Engineer: The target is hemerythrin from Colwelliaceae.

Target sequence: MSLIEWDHAKLSVGIESIDREHQVIVEFINDIAKNINKNAPADYLEMLFDRLISYTQYHFASEEAYFKHLSMQDVLLHRLQHKHFIEQLYAYKMDVHHNVTTVLLDNLLDWFVSHIQSEDRKLIQAINK

Starting nanobody, numbered sequentially: QVQLQESGGGLVQAGGSLRLSCAASGSIINIKFSGWYRQAPGKEREFVAGILGNGKTYYADSVKGRFTISRDNAKNTVYLQMNSLKPEDTAVYYCAVEARVPVSPTSNLPDLYKYWGQGTQVTVSS

Predicted complex (target, then binder):
């Protein structure tokens, strides 16, 4: 039932607390997909999105504590991606009655995985210099 | 380790009321979500009510207007006030809590854990 299973070798960025936070976000999105497939009530799906949004904001704050290691250009790009992801979560939440499908969630996960493998790894490389 | 203690279940006539309690104990940084689920014999566990850390509440359609979820942050306790009970509400009710807990000194454990109570029986007679 999972859209994606956690693959540590492909998804780890090298900080255990951040890796766990990424895994929690993946688990939330998989849980929403499972509940969409079960035709869960819209209010329940809204609750799941609110839980995901709250945790994602916490997680992004954890990453942004490390931004002192980045150039100003890289900080701006990374923050923009965070903002866009949160905006996408809110958009999906608003459409939960009509238009949210497991295909849309799979696209969201693909974007999140890409973000991890690009901007988050760039951040960790900057920390380790 | 977090432990959940549920109480308040029992037998009640249709139209009656019960109040369920779920007290969380242990080393807890903060509770991000508390909720109630129920399971009737031969059926899957279903969501009843939830409350987030910021106080926003959610209810299954079948209980809206009759059930109220609330919490006491000082006691780490979540409550479910159940009014106008119906025979269809008969089930084992389970408390669920998502909480941040302290990280072990020897490992970076996941900081958000899900905990379940053992359940309390609610029986509504017609």
């Amino acid at each position: 039932m999972s859209l994606i299973e956690w693959d540590h070798a492909k998804l780890s960025v090298g900080i255990e607390s951040i890796d766990r936070e990424h895994q929690v976000i993946v688990e939330f999105i998989n849980d929403i997909a499972k509940n969409i497939n079960k035709n869960a009530p819209a209010d329940y799906l809204e609750m799941l999105f609110d839980r995901l949004i709250s945790y994602t904001q916490y997680h992004f704050a954890s990453e942004e504590a490390y931004f002192k290691h980045l150039s100003m250009q890289d900080v701006l790009l990374h923050r923009l991606q965070h903002k866009h992801f949160i905006e996408q979560l809110y958009a999906y939440k608003m459409d939960v009655h009509h238009n949210v499908t497991t295909v849309l969630l799979d696209n969201l996960l693909d974007w999140f995985v890409s973000h991890i493998q690009s901007e988050d790894r760039k951040l960790i490389q900057a920390i380790n210099k | 380790q977090v432990q959940l203690q549920e109480s308040g279940g029992g037998l009640v006539q249709a139209g009656g009321s019960l109040r369920l309690s779920c007290a969380a104990s242990g080393s807890i940084i903060n509770i991000k979500f508390s909720g109630w689920y129920r399971q009737a014999p031969g059926k899957e566990r279903e969501f009843v009510a939830g409350i987030l850390g910021n106080g926003k509440t959610y209810y299954a359609d079948s209980v809206k207007g009759r059930f109220t979820i609330s919490r006491d942050n000082a006691k780490n306790t979540v409550y479910l006030q159940m009014n106008s009970l119906k025979p269809e509400d008969t089930a084992v009710y389970y408390c669920a809590v998502e909480a941040r807990v302290p990280v072990s000194p020897t490992s970076n454990l996941p900081d958000l854990y899900k905990y379940w109570g053992q359940g309390t029986q609610v029986t509504v007679s017609s």

Analyst: Every effect described here rests on a model's assessment of a predicted interface, so structures and outcomes alike are computed, not measured.

Engineer: What does K56->Q do in the binder's CDR2?

Analyst: It is predicted to diminish binding. K56 forms salt bridges with target E46 and D50, although it also lies near the positive target K93. The mutant has no reliable pose, but removing the charge probably costs more in attraction than it saves in repulsion. The starting design remains our baseline.

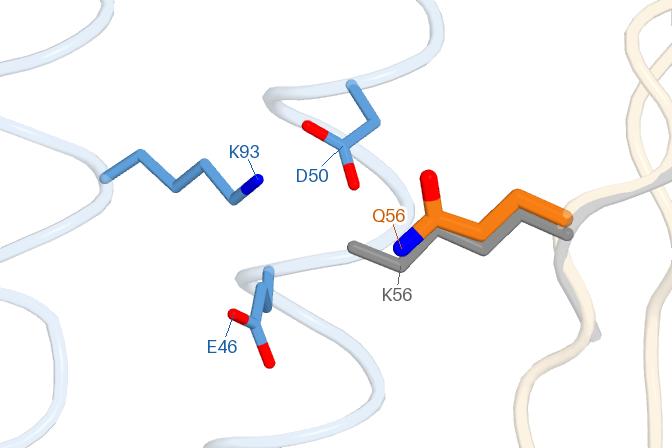
K56->Q, with the old side chain in gray, the new one in orange, and target E46, D50 and K93 in blue. Throughout, dashed lines are the polar contacts of just the one model drawn; the discussion ignores those that don't recur across predictions.

Engineer: What about F33->Y in CDR1?

Analyst: By the model, that mutant is less likely to bind. F33 rests against target M47 and R51, and with tyrosine the binder's placement becomes uncertain. The added hydroxyl may lack room or a polar partner.

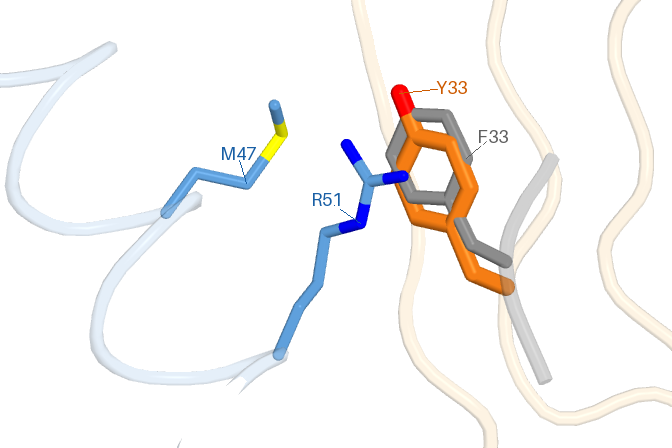
F33->Y beside target M47 and R51.

Engineer: And F33->W?

Analyst: Tryptophan is predicted to diminish binding sharply, and no dependable pose emerges. Together with the tyrosine result, this suggests that the space by target M47 and R51 fits phenylalanine but not a larger aromatic side chain.

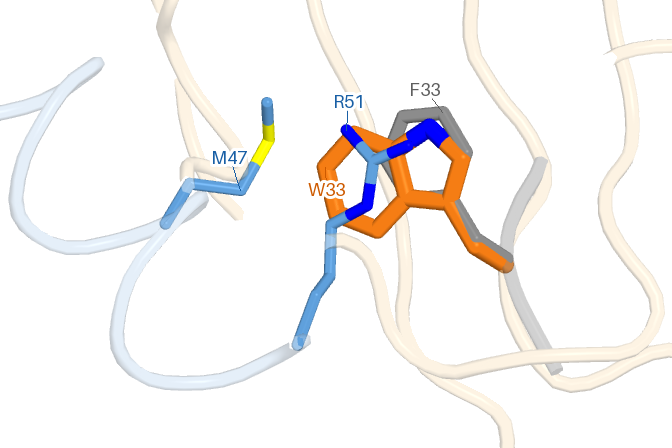
F33->W laid onto the baseline pose, with target M47 and R51.

Engineer: How does F33->V/Y58->V/D111->Y fare, with a mutation in each CDR?

Analyst: The model makes it far less likely to bind. In the baseline, binder Y58 lies against target E46, M47 and D50 and hydrogen-bonds to D50, while binder D111 only grazes target Y55. Valines would give up that bond and the aromatic surfaces at 33 and 58. The mutant's pose is unresolved, though, and the effects cannot be separated.

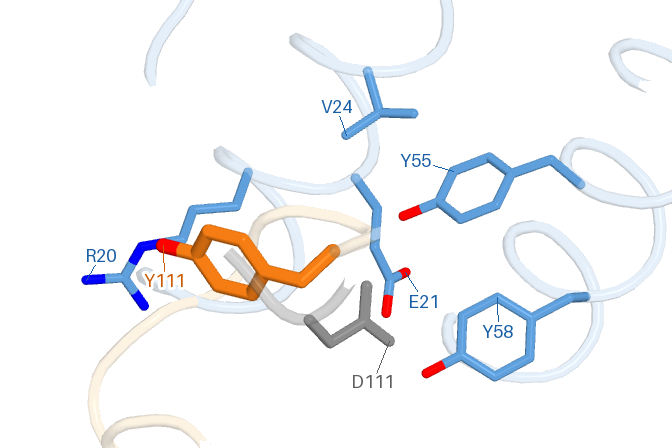
D111->Y overlaid on the baseline pose, with target R20, E21, V24, Y55 and Y58.

Engineer: What happens with Y58->F/R100->A/L109->Y, in CDR2 and CDR3?

Analyst: It is predicted to diminish binding greatly. Binder R100 leans on the target's own Y58 and hydrogen-bonds to it, while binder L109 just brushes target R20. Alanine cannot make that bond, and phenylalanine at binder 58 has no hydroxyl for target D50. Those losses are plausible causes, but there is no trustworthy pose to inspect.

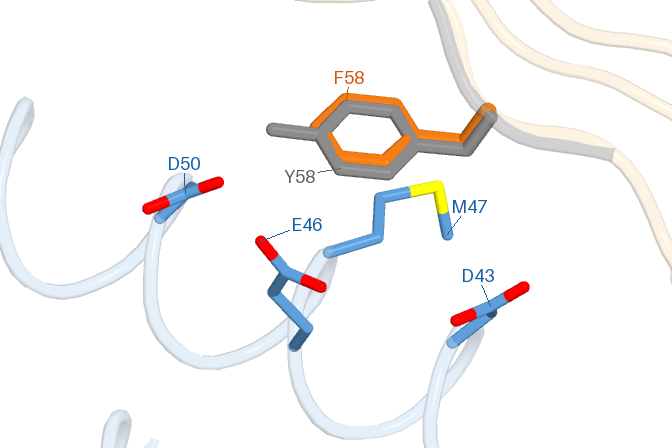
Binder Y58->F laid onto the baseline pose, with target D43, E46, M47 and D50.

Engineer: And L52->E/R100->V/D111->M, in the same loops?

Analyst: This mutant is much less likely to bind, by the model, which cannot place it with confidence. Binder L52 sits against target D50 and R51, so a glutamate might be repelled by D50 despite the neighbouring arginine. Valine at 100 would also forfeit the hydrogen bond to target Y58. No single mutation can be blamed.

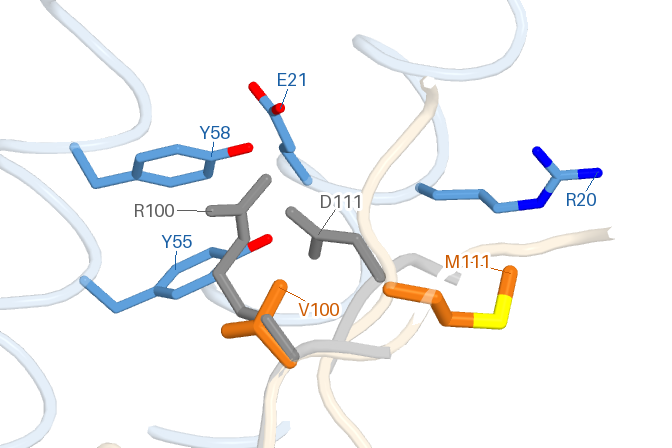
D111->M and R100->V overlaid on the baseline pose, with target R20, E21, Y55 and Y58.

Engineer: What does R100->K do alone?

Analyst: It is predicted to boost binding and becomes the baseline. Lysine keeps both the hydrogen bond and the packing with target Y58. Elsewhere in CDR3, the backbone of S107 gains a hydrogen bond to target R20, and L112 meets target V24. The slimmer positive side chain may let the loop settle closer.

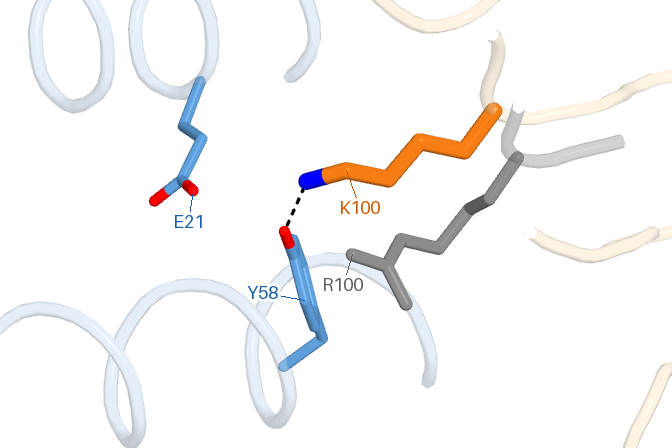
R100->K with target E21 and Y58.

Engineer: From there, what about F33->Y/K100->R/K114->H, in CDR1 and CDR3?

Analyst: Binding becomes far less likely, by the model, and the pose is uncertain. Histidine could ease the repulsion between binder K114 and target R51. However, it comes with a tyrosine that was unfavorable alone and a reversal of the previous gain, so its own effect is unknown.

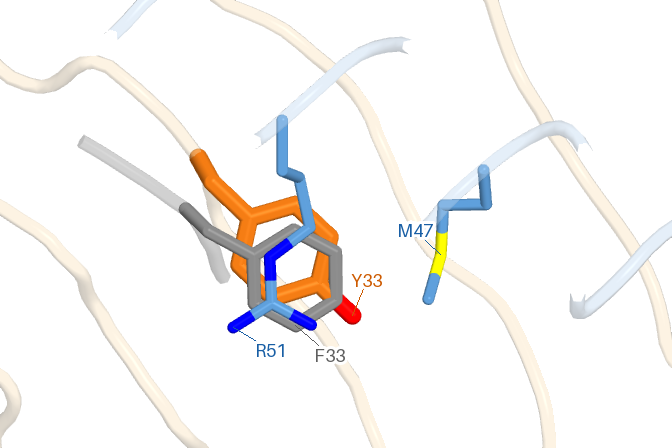
F33->Y near target M47 and R51.

Engineer: How about K32->L in CDR1?

Analyst: The model finds this mutant more likely to bind, and it is the new baseline. K32 hardly reaches target Y58, whereas leucine nestles against target Y55, probably a better match for this aromatic patch. The binder shifts, bringing its Y113 onto target V24. Its framework Y37 loses contact with target Y44, and its K100 loses the hydrogen bond to target Y58, so those interactions appear dispensable.

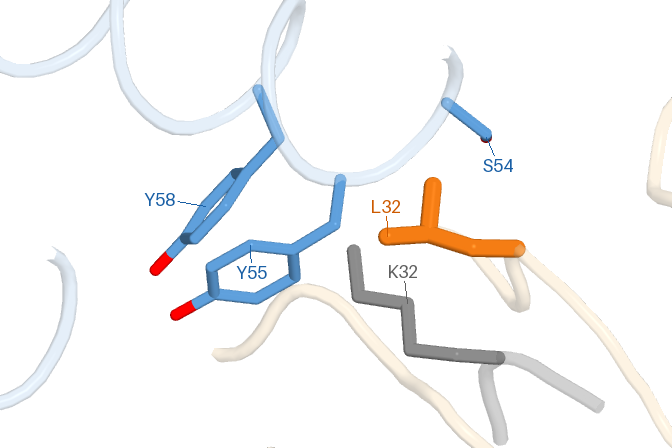
K32->L with target S54, Y55 and Y58.

Engineer: What does the binder's Y58->F do by itself?

Analyst: It is predicted to diminish binding severely. The ring still meets target M47 and D50, and also E46 in a shifted pose, but the hydrogen bond to D50 is gone. Since only a hydroxyl is removed, that bond looks like an important anchor.

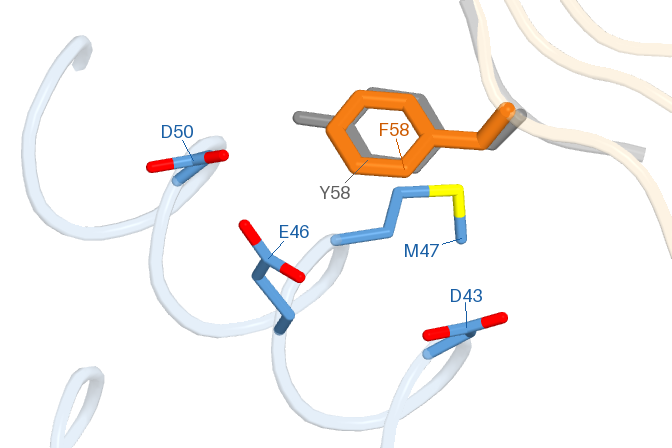
Binder Y58->F with target D43, E46, M47 and D50.

Engineer: And Y58->R at that position?

Analyst: Arginine leaves the design far less likely to bind, by the model, with no settled pose. A positive charge might seem suited to these acidic surroundings, but a flexible chain probably cannot replace a ring that covers target M47 while holding a hydroxyl toward target D50.

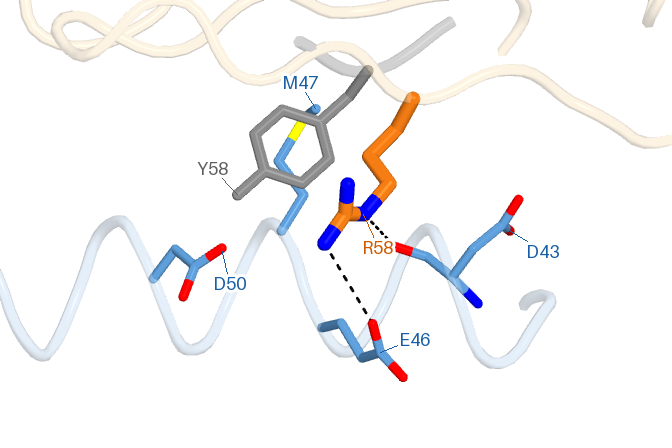
Binder Y58->R with target D43, E46, M47 and D50.

Engineer: What about Y58->V?

Analyst: Valine is also predicted to diminish binding greatly, and its placement is unreliable. It offers neither ring nor hydroxyl. All three replacements point to a need for both, so the baseline keeps tyrosine.

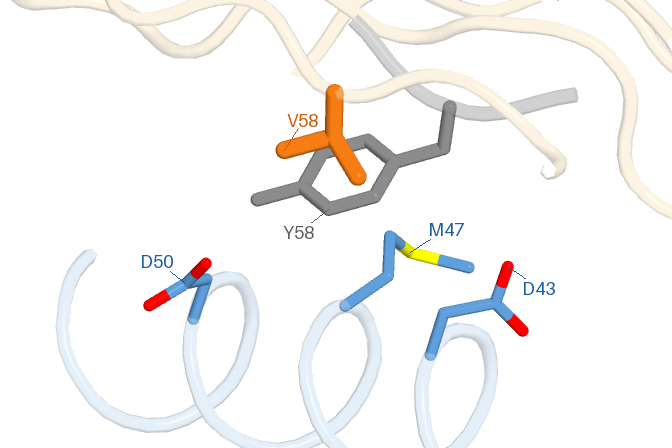
Binder Y58->V with target D43, M47 and D50.

Engineer: How does E98->D/V101->A/L109->D fare in CDR3?

Analyst: That combination is predicted to boost binding and is carried forward. The shorter D98 preserves the salt bridge to target R51, and position 101 has no lasting target contact before or after. D109 lightly touches target R20, a compatible charge, where leucine had no stable partner. The pose shifts, and binder L32 now reaches target Y58 too. The gain may come from this repositioning, but it belongs to the set as a whole.

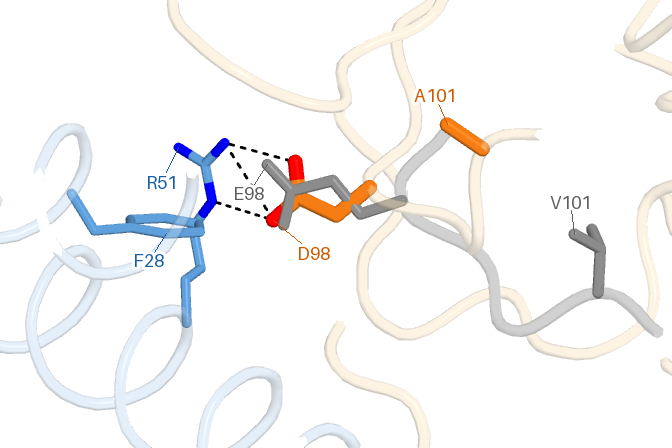
E98->D and V101->A with target F28 and R51.

Engineer: What about L32->Q/L52->I/Y113->R, across the three CDRs?

Analyst: By the model, it is much less likely to bind. In the baseline, L32 lies on target Y55 and Y58, L52 on target D50 and R51, and Y113 on target R20, V24 and Y55. The mutant has no convincing pose. Polarity at 32, altered branching at 52 and a positive charge near target R20 could each contribute.

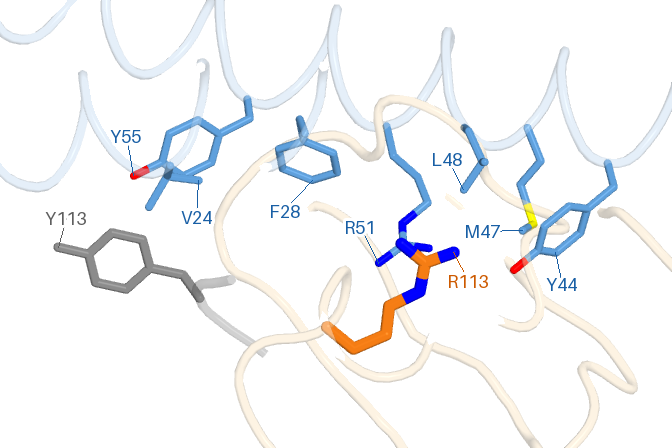
Y113->R laid onto the baseline pose, with target residues including V24, F28, R51 and Y55.

Engineer: And L32->F/L52->F/L112->F, again with one in each CDR?

Analyst: These are predicted to diminish binding. Each ring finds a surface: F32 on target F28 and Y55, F52 on target M47, D50 and R51, and F112 on target V24. But the binder moves, position 32 leaves target Y58, and binder Y58 packs against target E46 in place of D50. The extra bulk may disturb a better arrangement even as it creates contacts.

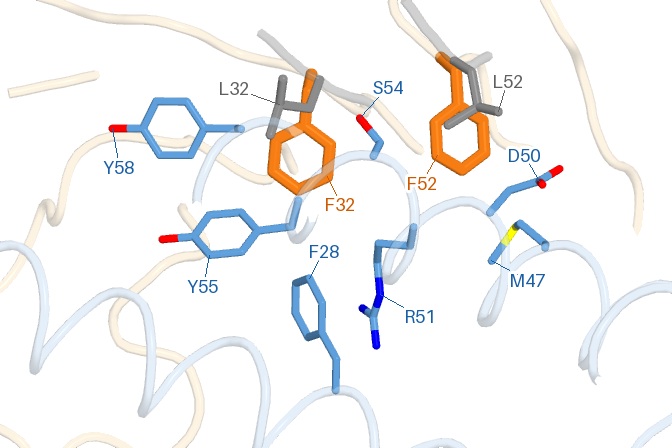
L32->F and L52->F with target F28, M47, D50, R51, S54, Y55 and Y58.

Engineer: What does P105->E/D109->N/L112->I do in CDR3?

Analyst: The mutant is more likely to bind, by the model, and takes over as the baseline. L112 only skims target R20, whereas isoleucine fits against target Q23 and E27. Neither E105 nor N109 holds a steady contact, and binder Y113 leaves target Y55. The new packing at 112 is a plausible explanation, though no mutant isolates it.

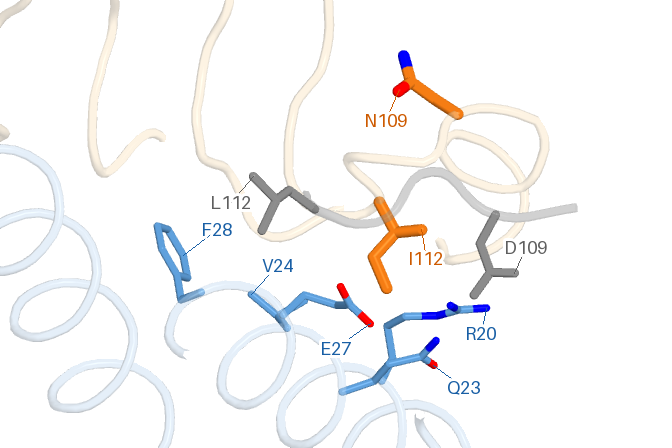
L112->I and D109->N with target R20, Q23, V24, E27 and F28.

Engineer: How about L32->F/F33->H/V103->T, in CDR1 and CDR3?

Analyst: It is predicted to diminish binding substantially. In a shifted pose, position 32 loses target Y55 and Y58, and position 103 loses its packing against target R20. H33 still meets target M47 and R51, but with a more polar ring. New contacts, from binder Y58 to target E46 and binder I112 to target Y55, apparently do not compensate.

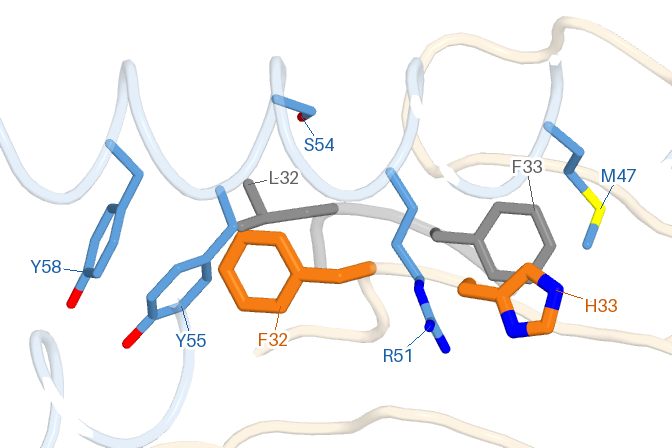
L32->F and F33->H with target M47, R51, S54, Y55 and Y58.

Engineer: And N30->F/L32->I/K56->D, in CDR1 and CDR2?

Analyst: The model rates it far less likely to bind and gives no firm pose. In the baseline, N30 and L32 both touch target Y58, and reshaping them may spoil that fit. Aspartate at 56 would turn attraction to target E46 and D50 into repulsion. That agrees with the K56->Q result, although its share of the loss is unknown.

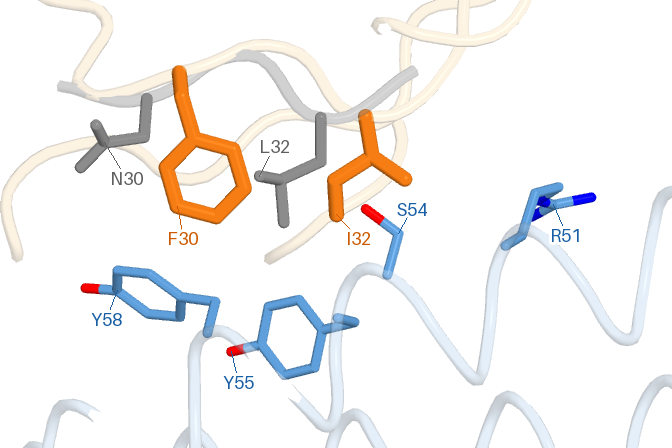
L32->I and N30->F laid onto the baseline pose, with target R51, S54, Y55 and Y58.

Engineer: Which design is best overall?

Analyst: The one carrying K32->L/E98->D/R100->K/V101->A/P105->E/L109->N/L112->I relative to the start. By the model, it is far more likely to bind than the starting nanobody, and its interface is confidently predicted.

Final sequence: QVQLQESGGGLVQAGGSLRLSCAASGSIINILFSGWYRQAPGKEREFVAGILGNGKTYYADSVKGRFTISRDNAKNTVYLQMNSLKPEDTAVYYCAVDAKAPVSETSNNPDIYKYWGQGTQVTVSS

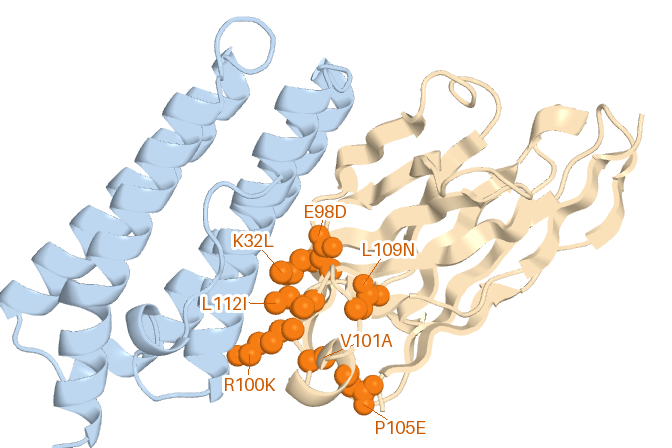
The whole final complex, with the target in pale blue, the binder in pale orange, and side chains that differ from the start as orange spheres.

Engineer: So what does this target want from a binder?

Analyst: The predictions favor a close fit around the helical surface at target M47, D50 and R51. The clearest preferences are tyrosine at binder 58, with its hydrogen bond to D50, and phenylalanine at 33, while binder L52 packs alongside. Complementary charges surround this core: binder K56 pairs with target E46 and D50, framework K64 with target D43, and binder D98 with target R51.

At target Y55 and Y58, the predictions favor a medium-sized hydrophobic side chain, leucine, at binder 32. Lysine is preferred to arginine at 100, where it ends up against target Y58 and salt-bridged to target E21. CDR3 extends the packing with V103 on target R20, I112 on target Q23 and E27, and Y113 on target V24 and F28, though these positions change only in combinations.

The predictions argue against enlarging the ring at binder 33, dropping the hydroxyl at 58 or removing the positive charge at 56. They also disfavor swapping the interface leucines for phenylalanines all at once, even when each ring finds a contact.